Client: The target is a bacterial DUF503 domain-containing protein: MVVGIARYELVLHAPQNLKEKRGIVRKILGRCRERFPISAAEVGCHDLWQRASIGVAVVVADEAEADSVFARIEEEIDRIGLAEVCDRETEFVHL

The starting antibody Fv, numbered sequentially along each chain, is: VH: QVQLVQSGAEVKKPGASVKVSCKGSGYSLANSDIHWVRQAPGQRLEWIGEIDTNDGETKYNQKFKGRVTLTVDISASTAYMELSSLRSEDTAVYYCAREAPQENEEIWGQGTLVTVSS VL: DVVMTQSPLSLPVTPGEPASISCRSSQSPRRKNGRSFVNWYLQKPGQSPQLLIYGGSFRYSGVPDRFSGSGSGTDFTLKISRVEAEDVGVYYCMQSFRNSRTFGQGTKVEIK

Modelled complex:
Amino acid sequence: MVVGIARYELVLHAPQNLKEKRGIVRKILGRCRERFPISAAEVGCHDLWQRASIGVAVVVADEAEADSVFARIEEEIDRIGLAEVCDRETEFVHL
Amino acid sequence: QVQLVQSGAEVKKPGASVKVSCKGSGYSLANSDIHWVRQAPGQRLEWIGEIDTNDGETKYNQKFKGRVTLTVDISASTAYMELSSLRSEDTAVYYCAREAPQENEEIWGQGTLVTVSS
Amino acid sequence: DVVMTQSPLSLPVTPGEPASISCRSSQSPRRKNGRSFVNWYLQKPGQSPQLLIYGGSFRYSGVPDRFSGSGSGTDFTLKISRVEAEDVGVYYCMQSFRNSRTFGQGTKVEIK
Repeated sequence: MVVGIARYELVLHAPQNLKEKRGIVRKILGRCRERFPISAAEVGCHDLWQRASIGVAVVVADEAEADSVFARIEEEIDRIGLAEVCDRETEFVHL
Repeated sequence: QVQLVQSGAEVKKPGASVKVSCKGSGYSLANSDIHWVRQAPGQRLEWIGEIDTNDGETKYNQKFKGRVTLTVDISASTAYMELSSLRSEDTAVYYCAREAPQENEEIWGQGTLVTVSS
Repeated sequence: DVVMTQSPLSLPVTPGEPASISCRSSQSPRRKNGRSFVNWYLQKPGQSPQLLIYGGSFRYSGVPDRFSGSGSGTDFTLKISRVEAEDVGVYYCMQSFRNSRTFGQGTKVEIK
């Protein structure tokens, strides 16, 4: 059993205040939780308008399956069109 | 077995409209995108657009200049593509495809031949 | 507008031998470290397209491991390590963008 962990660093498309940023982040988190079997939250850059860090965890059989989910999530974020993924870091916990 | 079943072949005159249906047999269309793709005889695949089955958000290929309308009826498990102001160049096989990332699933319908002729 | 260009357009093969199909995008990924969203499809004669590879390199469920995808930036490759008779048909690459999807011209693979 593997727990896949990913952190996505996002550059947000032109929010003009923290309220707009929170709306963008909430849409991204909502869409990802709806479409993927994951736990997800904003985990960093809370005070920045144009940045957000998103944390994701998934329970899978192996690392390849986790990487597949993480690639699909990145594509989904891109297709929303409100943010760009500028960095991704992953870690795996084997149980 | 799950599958997408499309409506039957259609013959239309230029200027008419066609509405192709795409029914999910044995499962819901929820939590997915329904894509529409066409293939004219001897030509490459061409993406027409997509609809998000949860909120009805659509994205269209600009080539169709507002001639296409995508809809979904979740309670009937059916997606629709309507193409208006038909031209002879619109003669093609029209496919629907359901993309459900959470299930790592992509299923295609059997295709619907639309023939536009005088 | 993005153009996806496949090479070769026709690929006669002998069963048991490898095959390779390339696909080039006219536009780079949107960001330096962004993943390319490229899929490969097979359309067998008289059938609907079927997904083989998604996200550049991930095999779709049920796809044999003789199929592999690779590439980055603007250049992508589908390889078949040992072609079988059932692999005949037209292969398409497709790049997914925020508001569009663009297919290549197709590569017809046939037994010589």

Consultant: All the structures and binding effects discussed here are predicted by computer, and none is measured in a laboratory.

Client: What happens with light Phe37Tyr?

Consultant: Light Phe37 rests against the target's Glu74, Glu75 and Asp78. With tyrosine, predicted affinity decreases relative to the starting design, which is our baseline. The mutant has no reliably modelled binding position, so I can only suggest that the added hydroxyl is hard to fit where the ring lies.

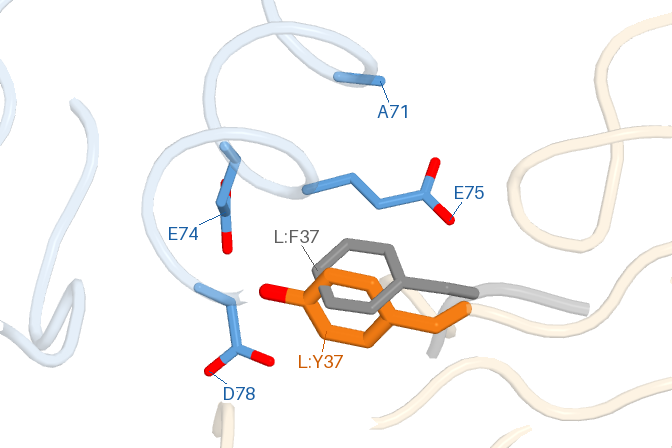
Light Phe37Tyr is shown near target Glu74, Glu75 and Asp78, with the old side chain gray, the new one orange and target residues blue. The close-ups each come from a single predicted structure, whose polar contacts are dashed; the text goes by what most predictions agree on, which may be fewer bonds.

Client: And light Phe37Arg?

Consultant: This exchanges the ring on those same acidic residues for a positive side chain. The mutant comes out behind in the prediction, and its placement on the target is uncertain. Opposite charges might seem a natural match, but the patch may prefer a nonpolar ring against the carbon portions of its side chains.

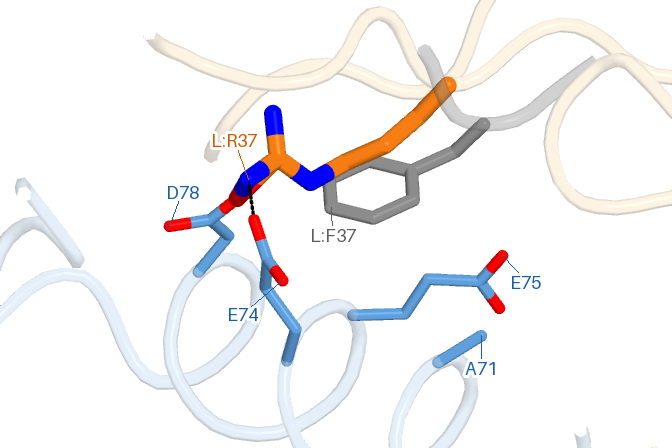
Light Phe37Arg appears with target Ala71, Glu74, Glu75 and Asp78.

Client: How does heavy Lys59Glu fare?

Consultant: Heavy Lys59 hydrogen bonds to the backbone of target Arg79, close to that arginine's positive charge. The replacement is predicted to be severely damaging. No trustworthy complex emerges, but glutamate cannot donate a hydrogen bond to a backbone carbonyl, and that bond may matter more than relieving the repulsion.

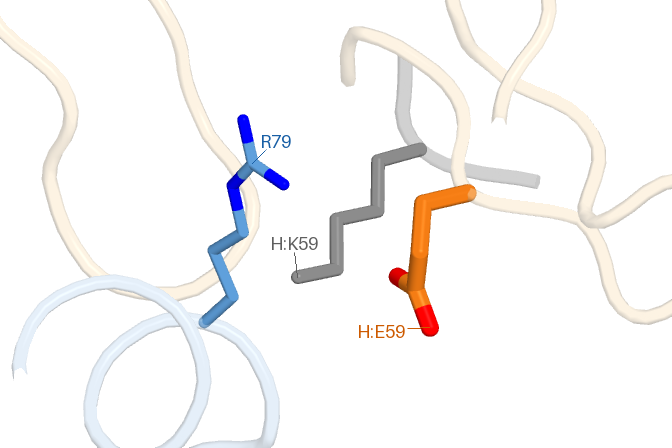
Heavy Lys59Glu is drawn beside target Arg79.

Client: What about light Arg30Tyr?

Consultant: Light Arg30 only grazes target Asp78. Tyrosine here is computed to be unfavorable. Its contacts cannot be assigned with confidence, and so faint an original contact explains little, though losing a positive charge near an acidic surface could contribute.

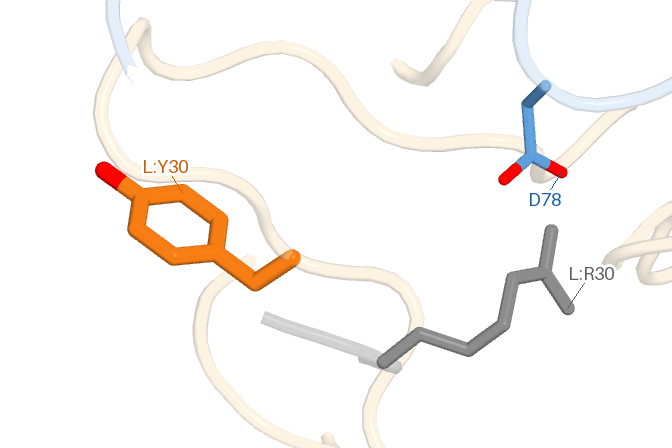
Light Arg30Tyr is overlaid on the baseline's pose near target Asp78.

Client: What does light Tyr54Asp do?

Consultant: Light Tyr54, a framework residue, hydrogen bonds to target Ser68 and leans on target Arg72. Predicted affinity decreases sharply, and the binding arrangement is left unresolved. Aspartate could in principle attract the arginine, but it probably lacks the reach and broad surface of tyrosine.

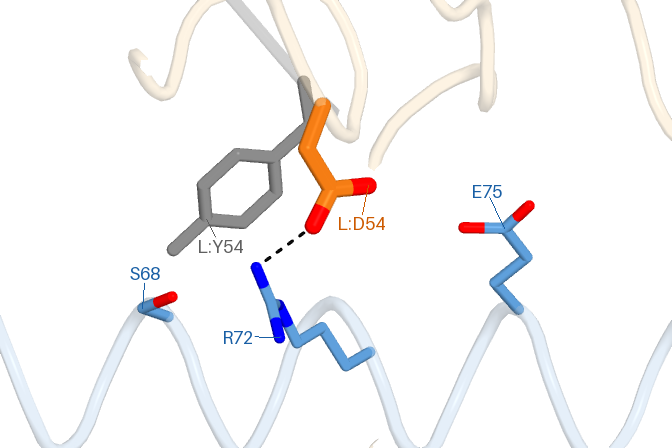
Light Tyr54Asp is shown with target Ser68, Arg72 and Glu75.

Client: And heavy Asp33Tyr?

Consultant: Heavy Asp33, in CDR-H1, forms a salt bridge with target Arg35 and sits near the like charge of target Glu76. This mutant comes out far ahead in the prediction and becomes the baseline.

The tyrosine hydrogen bonds to the target's Arg31, Arg35 and Glu76, and lies against its Arg35, Glu76 and Arg79. A neutral ring with a polar tip likely suits this patch of mixed charges, adding packing while removing a repulsion. Elsewhere, light Arg35 gains a salt bridge with target Asp67 and light Arg98 a backbone hydrogen bond to target Asp78, while heavy Ser32 loses its bond to target Arg35.

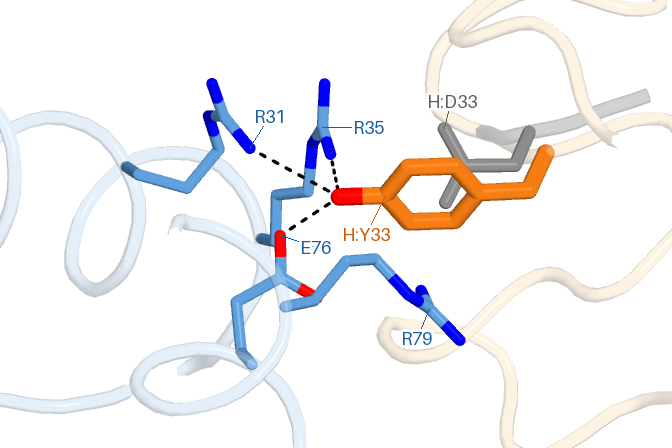
Heavy Asp33Tyr appears among target Arg31, Arg35, Glu76 and Arg79.

Client: How does heavy Pro101Phe compare with that baseline?

Consultant: Heavy Pro101, in CDR-H3, touches target Phe36, and its backbone hydrogen bonds to target Arg72. The replacement is predicted to be tolerated, with no clear gain, so proline stays. Phenylalanine keeps the backbone bond and settles against target Arg35, while heavy Tyr33 loses some of its contacts. The gains and losses may simply cancel.

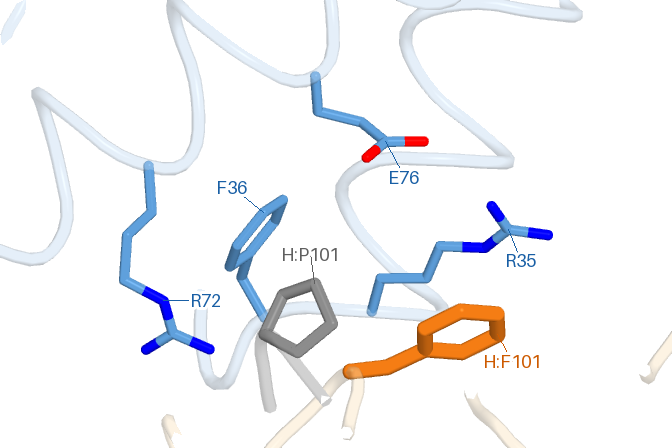
Heavy Pro101Phe is drawn with target Arg35, Phe36, Arg72 and Glu76.

Client: What about heavy Asn104Pro?

Consultant: Heavy Asn104, in the same loop, both hydrogen bonds to target Arg72 and presses against it. Predicted affinity increases with proline, which joins heavy Tyr33 in the baseline.

Proline retains the packing without the hydrogen bond. Meanwhile the backbone of heavy Gln102 switches its bond from target Arg35 to target Arg72, light Arg101 gains a salt bridge with target Glu75, and heavy Glu50 loses one with target Arg79. Proline restricts backbone motion, so it may hold the loop in a shape that fits around target Arg72.

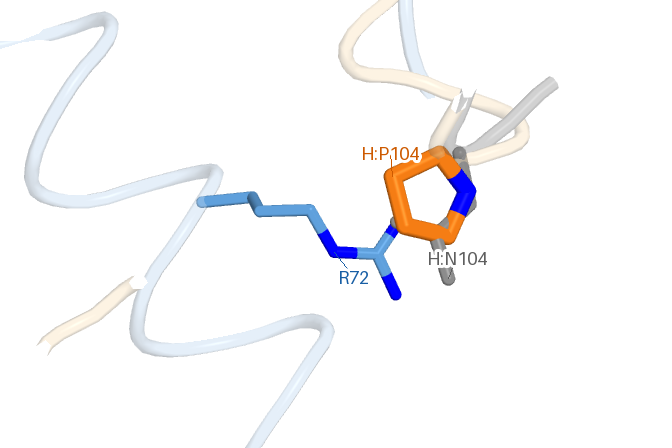
Heavy Asn104Pro is shown next to target Arg72.

Client: With that proline in place, what does heavy Pro101Phe do?

Consultant: Heavy Pro101 still meets target Phe36 and bonds through its backbone to target Arg72. Predicted affinity is again about unchanged, and the baseline stands. The ring contacts target Arg35 and the backbone bond survives. Salt bridges appear elsewhere, but heavy Tyr33 stops packing against target Arg35 and Glu76, suggesting that the two rings compete for one surface.

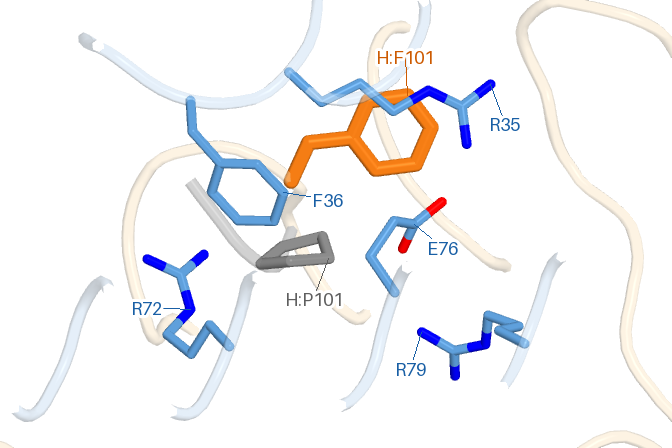
Heavy Pro101Phe appears with target Arg35, Phe36, Arg72, Glu76 and Arg79.

Client: And heavy Gln102Arg?

Consultant: Heavy Gln102 lies along target Arg35, with its backbone bonded to target Arg72. The mutant comes out roughly level in the prediction and is not kept. Arginine preserves both contacts and also reaches target Pro37, while heavy Asn31 loses a hydrogen bond to target Arg35. The backbone may matter more here than the choice between these long side chains.

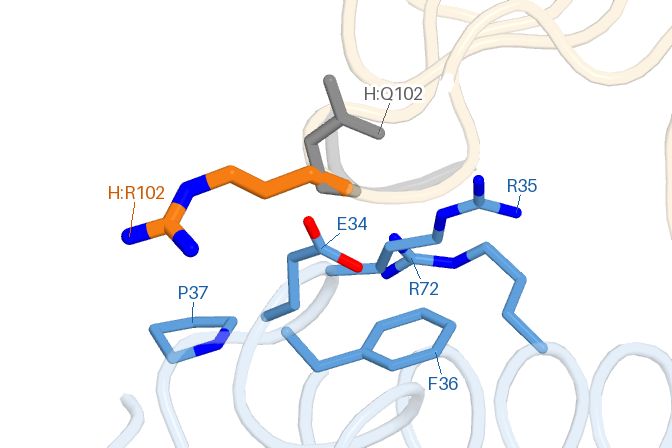
Heavy Gln102Arg is drawn near target Arg35, Pro37 and Arg72.

Client: What is the effect of light Phe97Asp?

Consultant: Light Phe97, in CDR-L3, makes only glancing contact with target Asp78. The replacement is computed to be unfavorable. Aspartate brushes the same residue, and light Arg31 loses its packing against target Cys86. These contacts do not clearly explain the result, although bringing two negative charges together is a plausible cost.

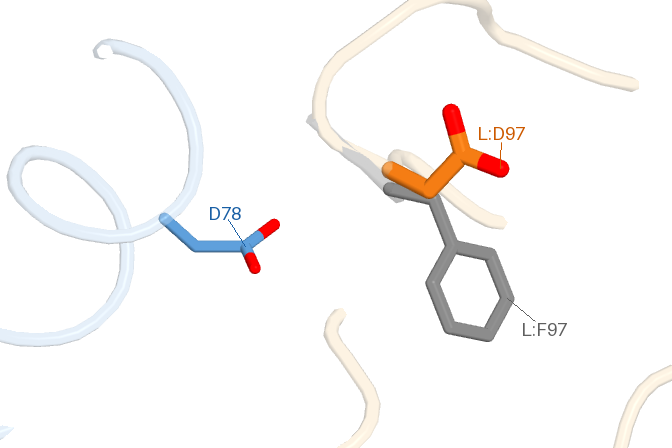
Light Phe97Asp is shown beside target Asp78.

Client: How about light Tyr54Asn?

Consultant: This puts a small, neutral amide in place of the tyrosine that spans target Ser68 and Arg72. The mutant falls far behind in the prediction. Asparagine makes no lasting contact with the target. Since both aspartate and asparagine do so poorly, the likely problem is the missing ring and its hydroxyl, more than any added charge.

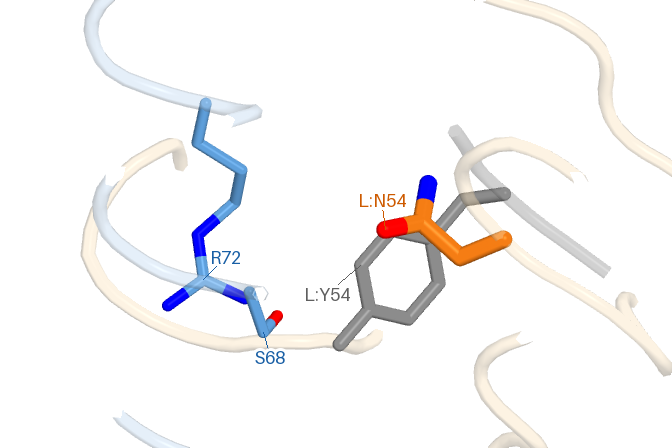
Light Tyr54Asn appears with target Ser68 and Arg72.

Client: What happens with heavy Tyr33Gln?

Consultant: In this baseline, heavy Tyr33 hydrogen bonds to target Arg35 and Glu76 and nestles against both, as well as target Arg79. Glutamine is predicted to be highly damaging. It engages only target Arg79, through packing and a hydrogen bond, and the backbones of heavy Pro101 and Gln102 release target Arg72. Together with the aspartate result, this suggests that removing the negative charge is not enough, and that the patch calls for a ring broad enough to span it.

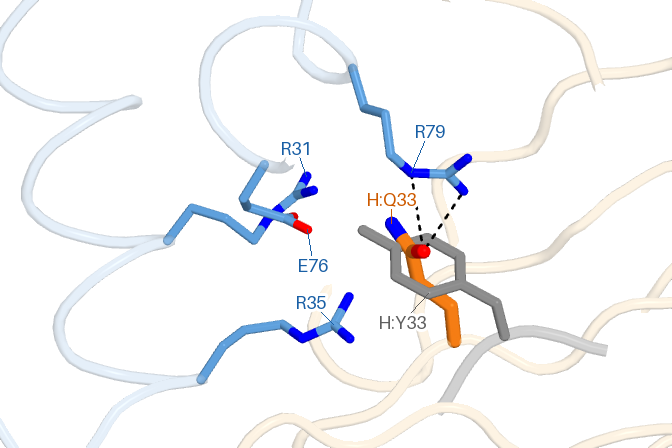
Heavy Tyr33Gln is drawn among target Arg31, Arg35, Glu76 and Arg79.

Client: And heavy Pro104Trp?

Consultant: Heavy Pro104 sits against target Arg72. With tryptophan, predicted affinity decreases. The large ring contacts target Pro37 and Val69 instead, and heavy Pro101 and Gln102 lose their backbone bonds to target Arg72. New salt bridges elsewhere apparently do not compensate, which fits the idea that this position mainly sets the loop's shape.

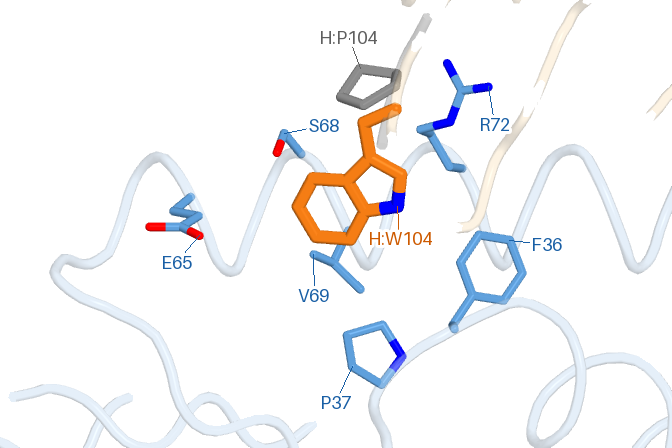
Heavy Pro104Trp is shown with target Pro37, Val69 and Arg72.

Client: How does heavy Pro101Val fare?

Consultant: Valine replaces the proline that touches target Phe36 and bonds to target Arg72. The change is computed to be unfavorable. Valine keeps both contacts and adds packing against target Arg35, while heavy Asn31 and Tyr33 each lose a contact with that arginine and heavy Asn54 loses its bond to target Glu34. The tolerated phenylalanine shares some of those losses, so the cause is unclear. Valine's branching next to the backbone might suit the loop less well.

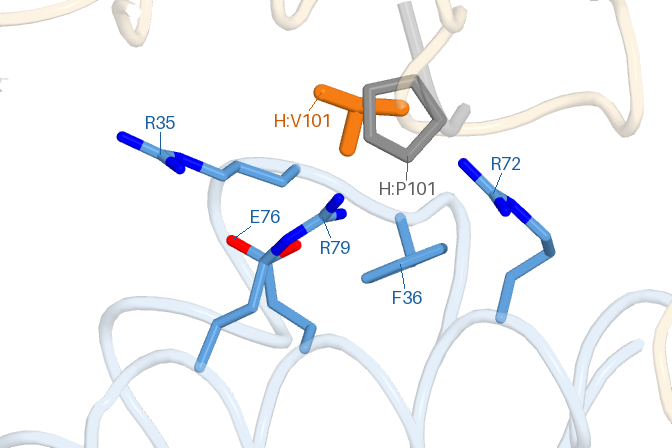
Heavy Pro101Val appears near target Arg35, Phe36 and Arg72.

Client: What about light Ser96Phe?

Consultant: Light Ser96, in CDR-L3, hydrogen bonds to target Glu75. In the prediction, this mutant comes out behind. Phenylalanine lies against the glutamate but cannot supply the bond, and light Arg30 and Arg31 both lose salt bridges with target Glu84 as other contacts form. The bulky ring probably displaces neighboring parts of the light chain.

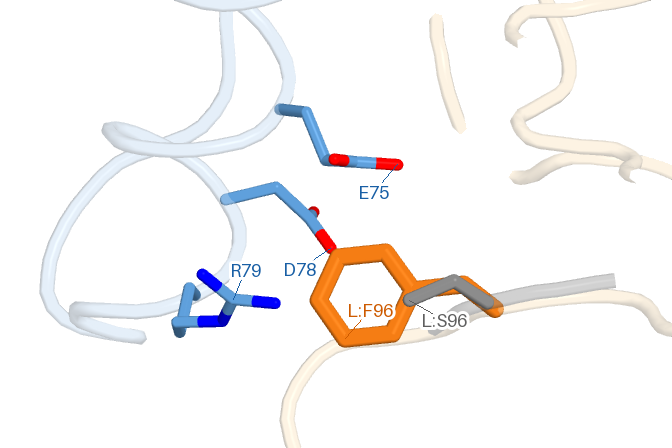
Light Ser96Phe is drawn with target Glu75, Asp78 and Arg79.

Client: And light Asn99Gly?

Consultant: Light Asn99, also in CDR-L3, has no consistent contact with the target. Glycine is predicted to be advantageous and enters the baseline.

It only skims target Asp78 and Arg79. Heavy Lys59 now packs against target Arg79 and heavy Glu50 regains its salbridge there, while light Arg31 and Arg101 lose salt bridges with target Glu84 and Glu75, respectively. The heavy Glu50 bridge also appears in several unfavorable mutants, so it cannot explain the gain alone. Glycine may give the surrounding loops room or flexibility to settle around target Arg79.

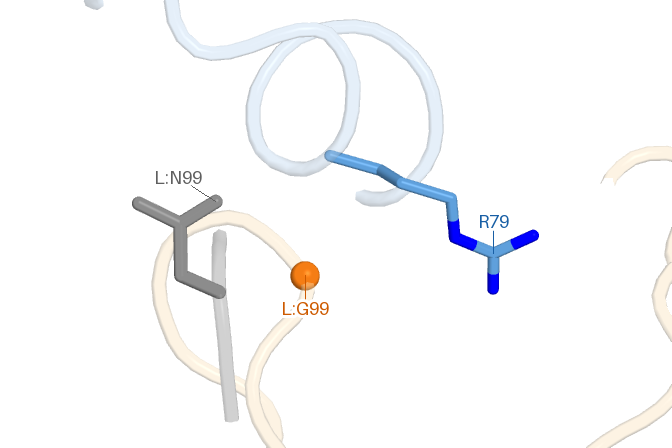
Light Asn99Gly is shown beside target Arg79.

Client: Which design ranks highest overall?

Consultant: The one combining heavy Asp33Tyr, heavy Asn104Pro and light Asn99Gly. It comes out far ahead of the start in the prediction, and its interface is modelled with confidence.

Its sequence is: VH: QVQLVQSGAEVKKPGASVKVSCKGSGYSLANSYIHWVRQAPGQRLEWIGEIDTNDGETKYNQKFKGRVTLTVDISASTAYMELSSLRSEDTAVYYCAREAPQEPEEIWGQGTLVTVSS VL: DVVMTQSPLSLPVTPGEPASISCRSSQSPRRKNGRSFVNWYLQKPGQSPQLLIYGGSFRYSGVPDRFSGSGSGTDFTLKISRVEAEDVGVYYCMQSFRGSRTFGQGTKVEIK

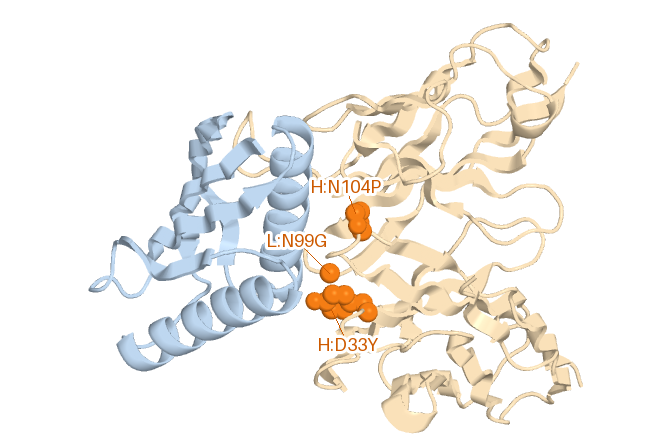
The whole final complex shows the target in pale blue and the binder in pale orange, with side chains that differ from the start as orange spheres.

Client: So what does this target want from a binder?

Consultant: The predictions favor aromatic rings laid across its charged helical surface. These are tyrosine at heavy 33 among target Arg31, Arg35, Glu76 and Arg79, tyrosine at light 54 against target Ser68 and Arg72, and phenylalanine at light 37 over target Glu74, Glu75 and Asp78. They also favor keeping heavy Lys59 as a donor to the backbone of target Arg79, a small serine at light 96, and light Arg30, which pairs with target Glu84 in the final model.

Loop shape seems to count as well, with proline preferred at heavy 104 and glycine at light 99. Heavy 101 and 102 hold target Arg72 through their backbones and accept phenylalanine and arginine, respectively, though without predicted gain.

The predictions argue against shrinking either tyrosine to a smaller polar residue, adding a hydroxyl or positive charge at light 37, and placing acids at heavy 59 or light 97. They also disfavor valine at heavy 101 and bulky rings at heavy 104 or light 96. On this surface, a nearby opposite charge is a poor reason to give up a well-seated ring or a hydrogen bond to the target's backbone.